Biochemist: The target is an endonuclease from Candidatus Nealsonbacteria: MKEKLNVAREKLLGLYGIGPETADTILLYALDRPTFVIDAYTQKLVKKEKIAKNLEYNYLKQLFEENLPKDTILFQSFHTLIIVDQKGREGSMMRIV

The starting design is an 81-residue minibinder: MSSLMKIFEEFMKRGIDIDEPIEIVREGQRKEIKKILEDLADLAKRSKDSEKNKELIDFLEELLEEMDEEYEKWKRRRRRR

In silico complex, binder last:
Amino acid sequence: MKEKLNVAREKLLGLYGIGPETADTILLYALDRPTFVIDAYTQKLVKKEKIAKNLEYNYLKQLFEENLPKDTILFQSFHTLIIVDQKGREGSMMRIV
Amino acid sequence: MSSLMKIFEEFMKRGIDIDEPIEIVREGQRKEIKKILEDLADLAKRSKDSEKNKELIDFLEELLEEMDEEYEKWKRRRRRR
């Protein structure tokens, strides 16, 4: 994916069966592009910490990206740490992924 | 200072080695995504008029190649560190 991030993302979203979470996951983890991924664990953190009342995907994505440095490693780290934190609170033995 | 950045810093202070969990997430996501994209490419190639789908097929194949290239780069960095 050699295009600008926004162009690449729109192309991915145009694929049948590819929603925003999958598109952003491809960009962040497979292509190492700095776009934040919102999932159920992200939403749980946002509710618990009272960061926002709106849990819509695009709203949260913009909120995270505007309030964090635009850095791929930071985005991967935070997304992963949120998963680890939320799974640890559940007392789950489930693997991340 | 944003509350998100503060939460991130608090998570980092826990001293968790993040490299292994990131690797697990990357590996799991890569396998699932690769299958989805391969299935989409196969569907586009099997359509009645695959020439109309040429741009889509080229995009999917280029994306799959780029994913493989980035994965190999990541593996090389991992072995050297």
């Amino acid at each position: 994916m050699k295009e600008k991030l926004n162009v690449a993302r729109e192309k991915l979203l145009g694929l049948y069966g590819i929603g925003p979470e999958t598109a952003d996951t491809i960009l962040l983890y497979a292509l190492d592009r700095p776009t934040f991924v919102i999932d159920a664990y992200t939403q749980k953190l946002v509710k618990k910490e009272k960061i926002a009342k709106n849990l819509e995907y695009n709203y949260l994505k913009q909120l995270f990206e505007e309030n964090l440095p635009k850095d791929t490693i930071l985005f991967q780290s935070f997304h992963t740490l949120i998963i680890v934190d939320q799974k640890g609170r559940e007392g789950s033995m489930m693997r991340i992924v | 200072m944003s509350s998100l950045m503060k939460i991130f810093e608090e998570f980092m202070k826990r001293g968790i080695d993040i490299d292994e969990p990131i690797e697990i997430v990357r590996e799991g996501q890569r396998k699932e995504i690769k299958k989805i994209l391969e299935d989409l490419a196969d569907l586009a190639k099997r359509s009645k008029d695959s020439e109309k789908n040429k741009e889509l097929i080229d995009f999917l194949e280029e994306l799959l190649e780029e994913m493989d290239e980035e994965y190999e780069k990541w593996k090389r960095r991992r072995r050297r560190r």

Where do they meet?

Structural biologist: The binder's first helix covers a hydrophobic patch around target Leu74, Phe78 and Leu81. Its second runs past target Thr80 and Tyr29, and its third past target Leu15 and Leu31. Every structure and effect on binding here is a computational prediction, not a measurement.

Biochemist: True or false: giving the binder leucine in place of Phe11, glutamate in place of Asp19 and asparagine in place of Ile22 raises predicted affinity.

Structural biologist: False; it stays about level, so we keep the starting design. Leu11 loses target Ile82, while Asn22 gains hydrogen bonds to target Ser77 and Thr80, possibly compensating. Position 19 makes no steady contact either way.

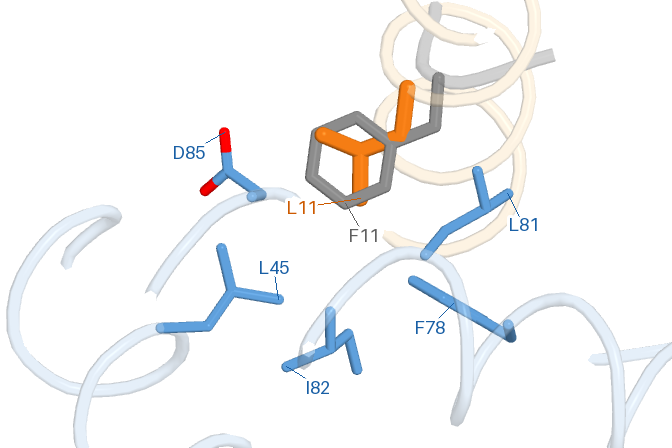
Leucine in place of Phe11 near target Phe78, Leu81 and Ile82, with the old side chain gray, the new orange and target residues blue. In every panel, a dashed line is a polar contact in that particular model; the text goes by what most predictions agree on, which may be fewer bonds.

Biochemist: How would it fare with asparagine in place of Gln29 and phenylalanine in place of Leu60?

Structural biologist: Likely far worse. The contacts don't explain it: Asn29 keeps target Thr25 and adds Tyr29, and position 60 still meets target Leu15.

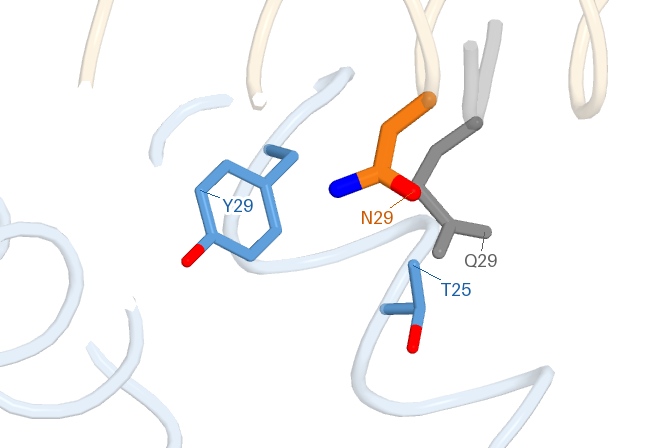
Asparagine in place of Gln29, beside target Thr25 and Tyr29.

Biochemist: Imagine methionine in place of Leu4, arginine in place of Phe8 and isoleucine in place of Leu40. How does affinity compare?

Structural biologist: It is predicted to be much lower, with no reliable placement of the binder. Phe8 normally nestles against target Leu74, Phe78 and Leu81, where burying a charge could be costly, though the other replacements may contribute.

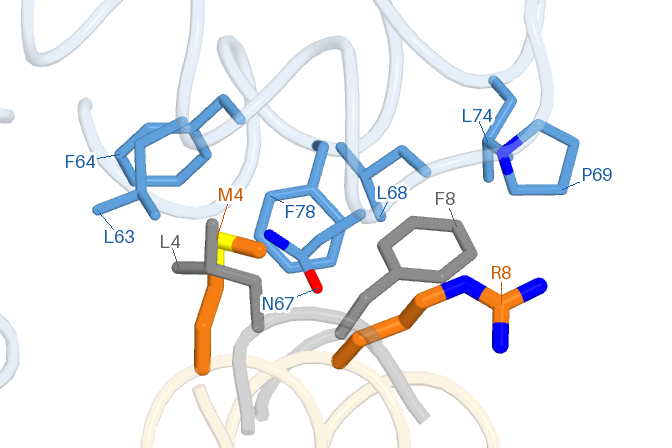
Methionine in place of Leu4 and arginine in place of Phe8, near target Phe64, Leu74 and Phe78.

Biochemist: Is a variant with histidine in place of Phe11 and asparagine in place of Leu63 worse?

Structural biologist: Yes, far worse by prediction, and again its position is uncertain. Phe11 covers target Phe78, Leu81 and Ile82, and binder Leu63 meets target Met1 and Leu31. Polar side chains probably suit those greasy surfaces poorly.

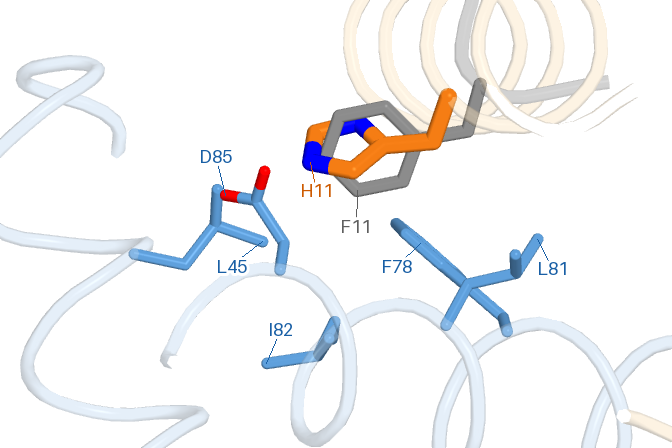
Histidine in place of Phe11, near target Phe78, Leu81 and Ile82.

Biochemist: Do leucine in place of Met5 and methionine in place of Phe8 help it stick?

Structural biologist: No, predicted binding weakens. Leu5 only grazes target Leu68 and Pro69, where methionine packs, and Met8 gains target Leu68 but loses Ser77 and Leu81. Shape seems to matter as well as hydrophobicity.

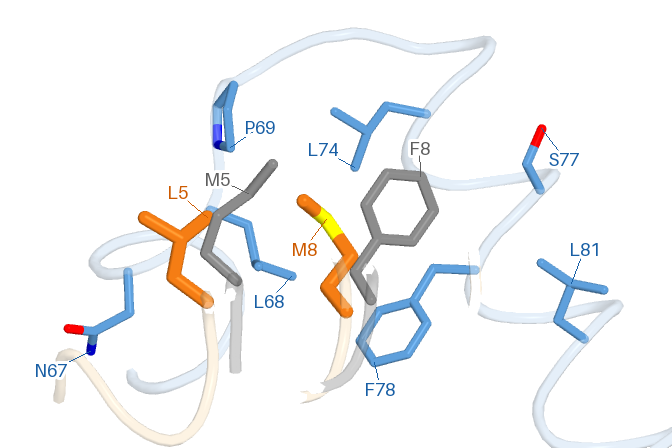
Methionine in place of Phe8 and leucine in place of Met5, near target Leu68, Pro69 and Phe78.

Biochemist: Tell me if leucine in place of Ile16 and valine in place of Leu63 compromise binding.

Structural biologist: They are predicted to. Loop position 16 loses only a glancing touch, and Val63 still reaches target Met1 and Leu31, so the contacts offer little explanation.

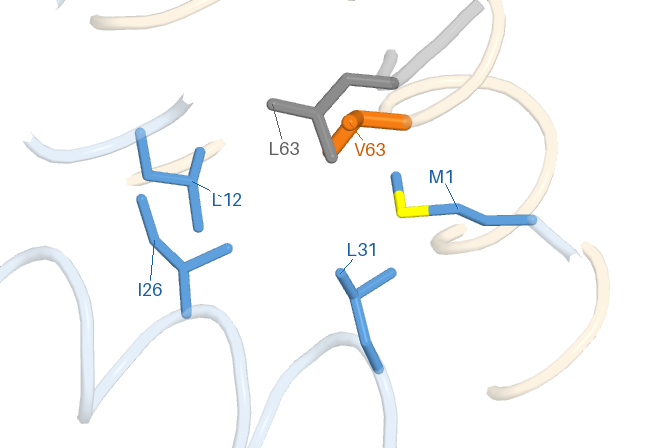
Valine in place of Leu63, near target Met1 and Leu31.

Biochemist: True or false: tyrosine in place of Arg14 and lysine in place of Arg26 raise predicted affinity.

Structural biologist: True, and this becomes the best design so far. Tyr14 gives up a salt bridge to target Asp85 but removes a positive charge near target Arg89. Lys26 keeps the salt bridge to target Asp32 while losing a hydrogen bond to target Gln76. Relieved repulsion may help, but neither replacement is isolated.

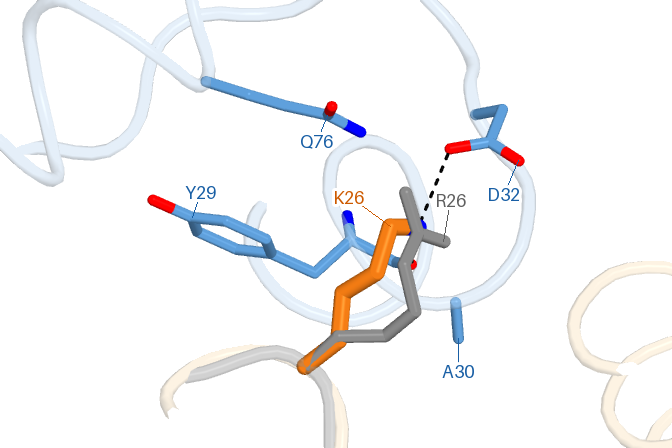
Lysine in place of Arg26, near target Tyr29, Asp32 and Gln76.

Biochemist: How would that design fare with alanine in place of Pro21, methionine in place of Val25 and threonine in place of Met67?

Structural biologist: Likely worse. Position 21 remains marginal and Thr67 still meets target Ala30. Met25 reaches beyond target Tyr29 to Ile83 and Ile96, but binder Ile22 loses target Thr80, perhaps because the extra bulk nudges the second helix.

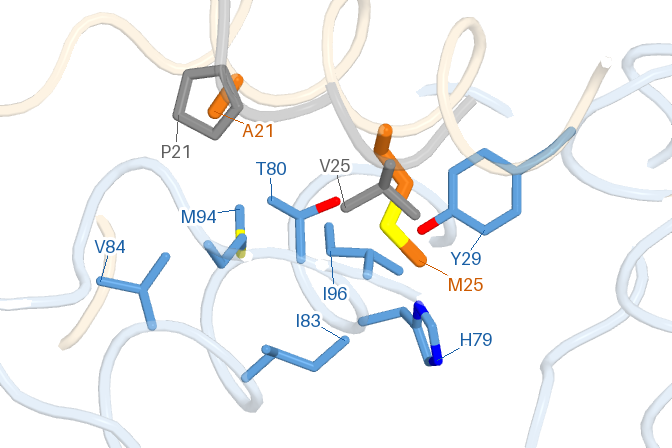
Methionine in place of Val25 and alanine in place of Pro21, near target Tyr29, Thr80 and Ile96.

Biochemist: Imagine tryptophan in place of Ile33 and asparagine in place of Trp74. What happens to affinity?

Structural biologist: It is expected to fall sharply, although Asn74 gains a hydrogen bond to target Asp32. Trp33 trades target Thr25 for Thr22, and binder Lys26 loses its hydrogen bond to the target Tyr29 backbone. The ring may be too large there.

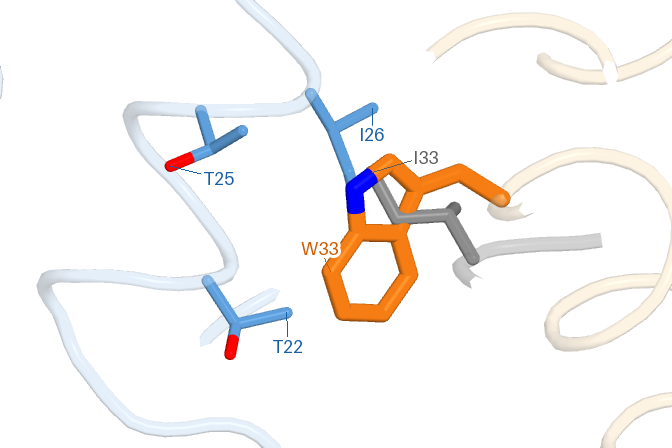
Tryptophan in place of Ile33, near target Thr22, Thr25 and Ile26.

Biochemist: Is a variant with asparagine in place of Ile22, lysine in place of Leu40 and asparagine in place of Glu70 worse?

Structural biologist: No, it is predicted to bind better, and becomes the best design so far. Where isoleucine only packs, Asn22 hydrogen-bonds to target Ser77 and Thr80. Lys40 swaps packing on target Tyr16 for a hydrogen bond to its backbone. Asn70 removes a negative charge beside target Asp32 and bonds to the target Ala30 backbone. Asn22 also appears in the earlier level variant, so its share is unclear.

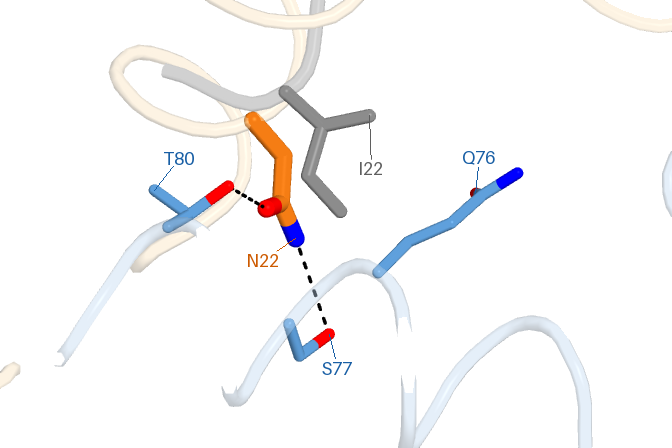
Asparagine in place of Ile22, near target Gln76, Ser77 and Thr80.

Biochemist: Do histidine in place of Gly15 and threonine in place of Met67 help it stick?

Structural biologist: No, modelled binding declines, though His15 adds contact with target Leu81 and Val84, and Thr67 keeps target Ala30. The binder's loop may need glycine's flexibility, or its helix may dislike branched threonine.

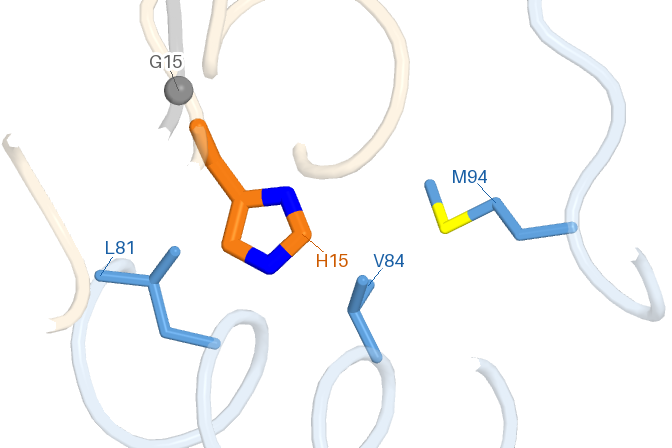
Histidine in place of Gly15, near target Leu81 and Val84.

Biochemist: Tell me if glutamine in place of Phe8, leucine in place of Phe11 and aspartate in place of Leu56 compromise binding.

Structural biologist: Yes, severely, in the prediction. The binder shifts: Gln8 scarcely reaches the target, Leu11 slides onto the target residues Phe8 had covered, and binder Met5 loses its packing. Asp56 also puts a charge against target Leu15.

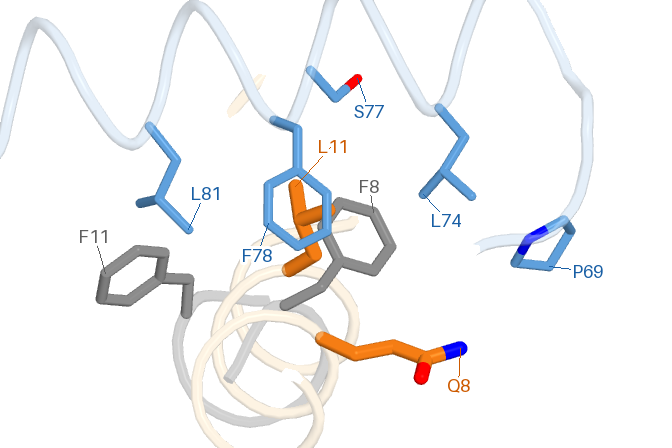
Leucine in place of Phe11 and glutamine in place of Phe8, near target Leu74, Phe78 and Leu81, with the old binder overlaid on the new pose.

Biochemist: True or false: aspartate in place of Leu56 and threonine in place of Met67 raise predicted affinity.

Structural biologist: False; it drops. They still touch target Leu15 and Ala30 respectively, but bring polar groups to nonpolar partners. Every variant with Thr67 fares worse, though it never appears alone.

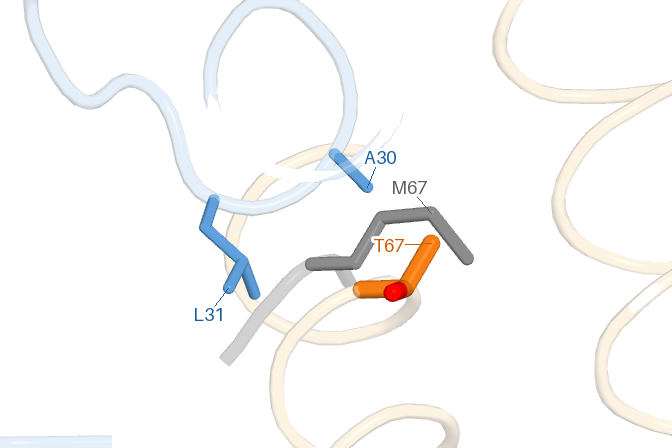
Threonine in place of Met67, near target Ala30 and Leu31.

Biochemist: How would it fare with glutamine in place of both Ser2 and Leu4, and isoleucine in place of Gln29?

Structural biologist: Likely worse, and the binder shifts. Gln2 loses serine's hydrogen bond to the target Asn67 backbone, and Gln4 abandons target Ile51, Leu63, Phe64 and Leu68, which probably loosens the first helix. Ile29 keeps target Tyr29 but loses Thr25.

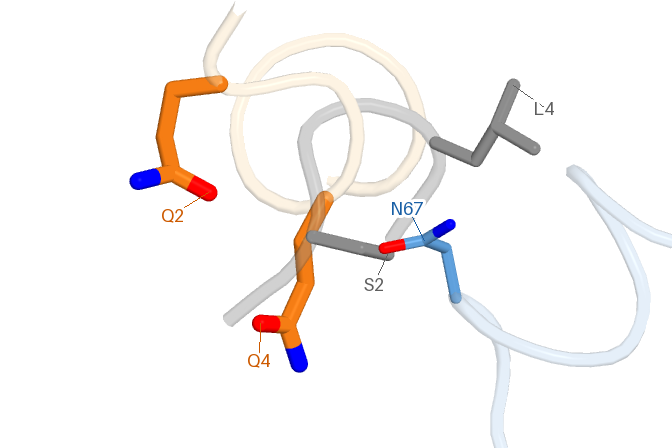
Glutamine in place of Leu4 and Ser2, near target Asn67, with the old binder overlaid on the new pose.

Biochemist: Imagine leucine in place of both Ser2 and Ile16, and phenylalanine in place of Val25. How does affinity compare?

Structural biologist: Predicted affinity is much lower. Leu2 loses target Asn67, and position 16 stays clear of the target. Phe25 adds target His79 and Ile83, but binder Asn22 loses its bond to target Ser77, again suggesting crowding.

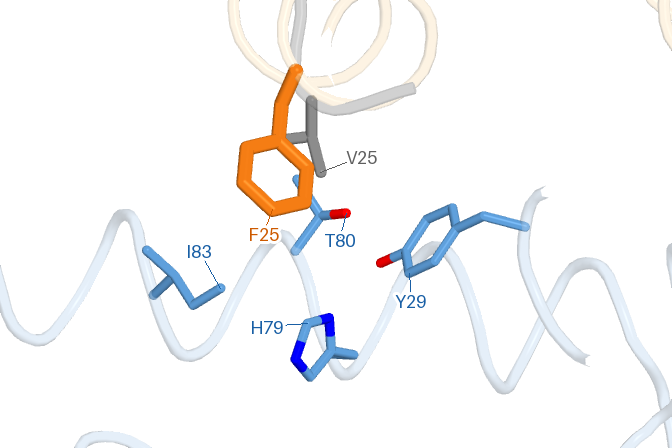
Phenylalanine in place of Val25, near target Tyr29, His79, Thr80 and Ile83.

Biochemist: Is a variant with glutamine in place of Phe8 and histidine in place of Gly15 worse?

Structural biologist: Yes, by prediction. Neither new side chain holds a steady contact, and binder Leu4 and Met5 both lose target Leu68. Phe8 may brace that whole end of the helix.

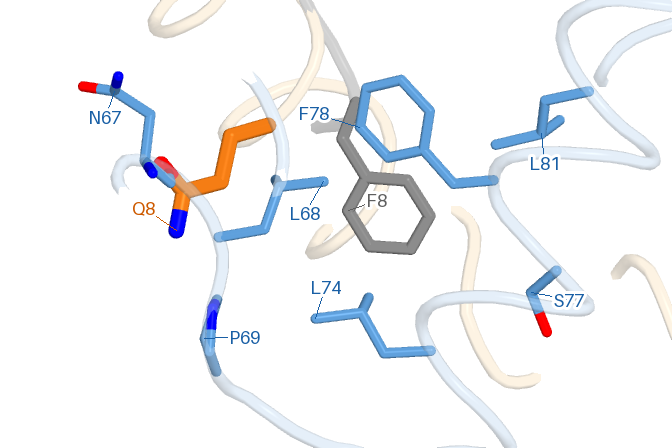
Glutamine in place of Phe8, near target Leu74, Phe78 and Leu81.

Biochemist: Which design comes out best?

Structural biologist: The one carrying Tyr14, Asn22, Lys26, Lys40 and Asn70, predicted to bind far better than the start, with a confidently modelled interface: MSSLMKIFEEFMKYGIDIDEPNEIVKEGQRKEIKKILEDKADLAKRSKDSEKNKELIDFLEELLEEMDENYEKWKRRRRRR

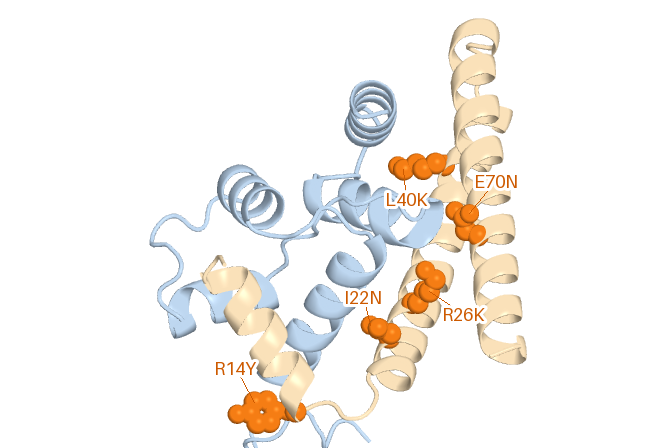
The final complex, with the target pale blue, the binder pale orange and the changed side chains as orange spheres.

Biochemist: So what does this target want?

Structural biologist: The predictions favor a hydrophobic first helix, with binder Leu4, Met5, Phe8 and Phe11 covering the patch around target Leu68 and Phe78. Every variant replacing Phe8 does worse, while leucine may be tolerated at binder position 11. They also favor compact Val25 and Ile33, and nonpolar Leu56, Leu63 and Met67, on the binder's other helices.

Around that packing, they favor hydrogen bonds from binder Ser2, Asn22, Lys40 and Asn70, and Lys26 paired with target Asp32. They suggest avoiding polar groups on the hydrophobic patches, extra bulk at binder positions 25 and 33, and like charges beside target Asp32 or Arg89. Since replacements always come in groups, each single-position preference remains an inference.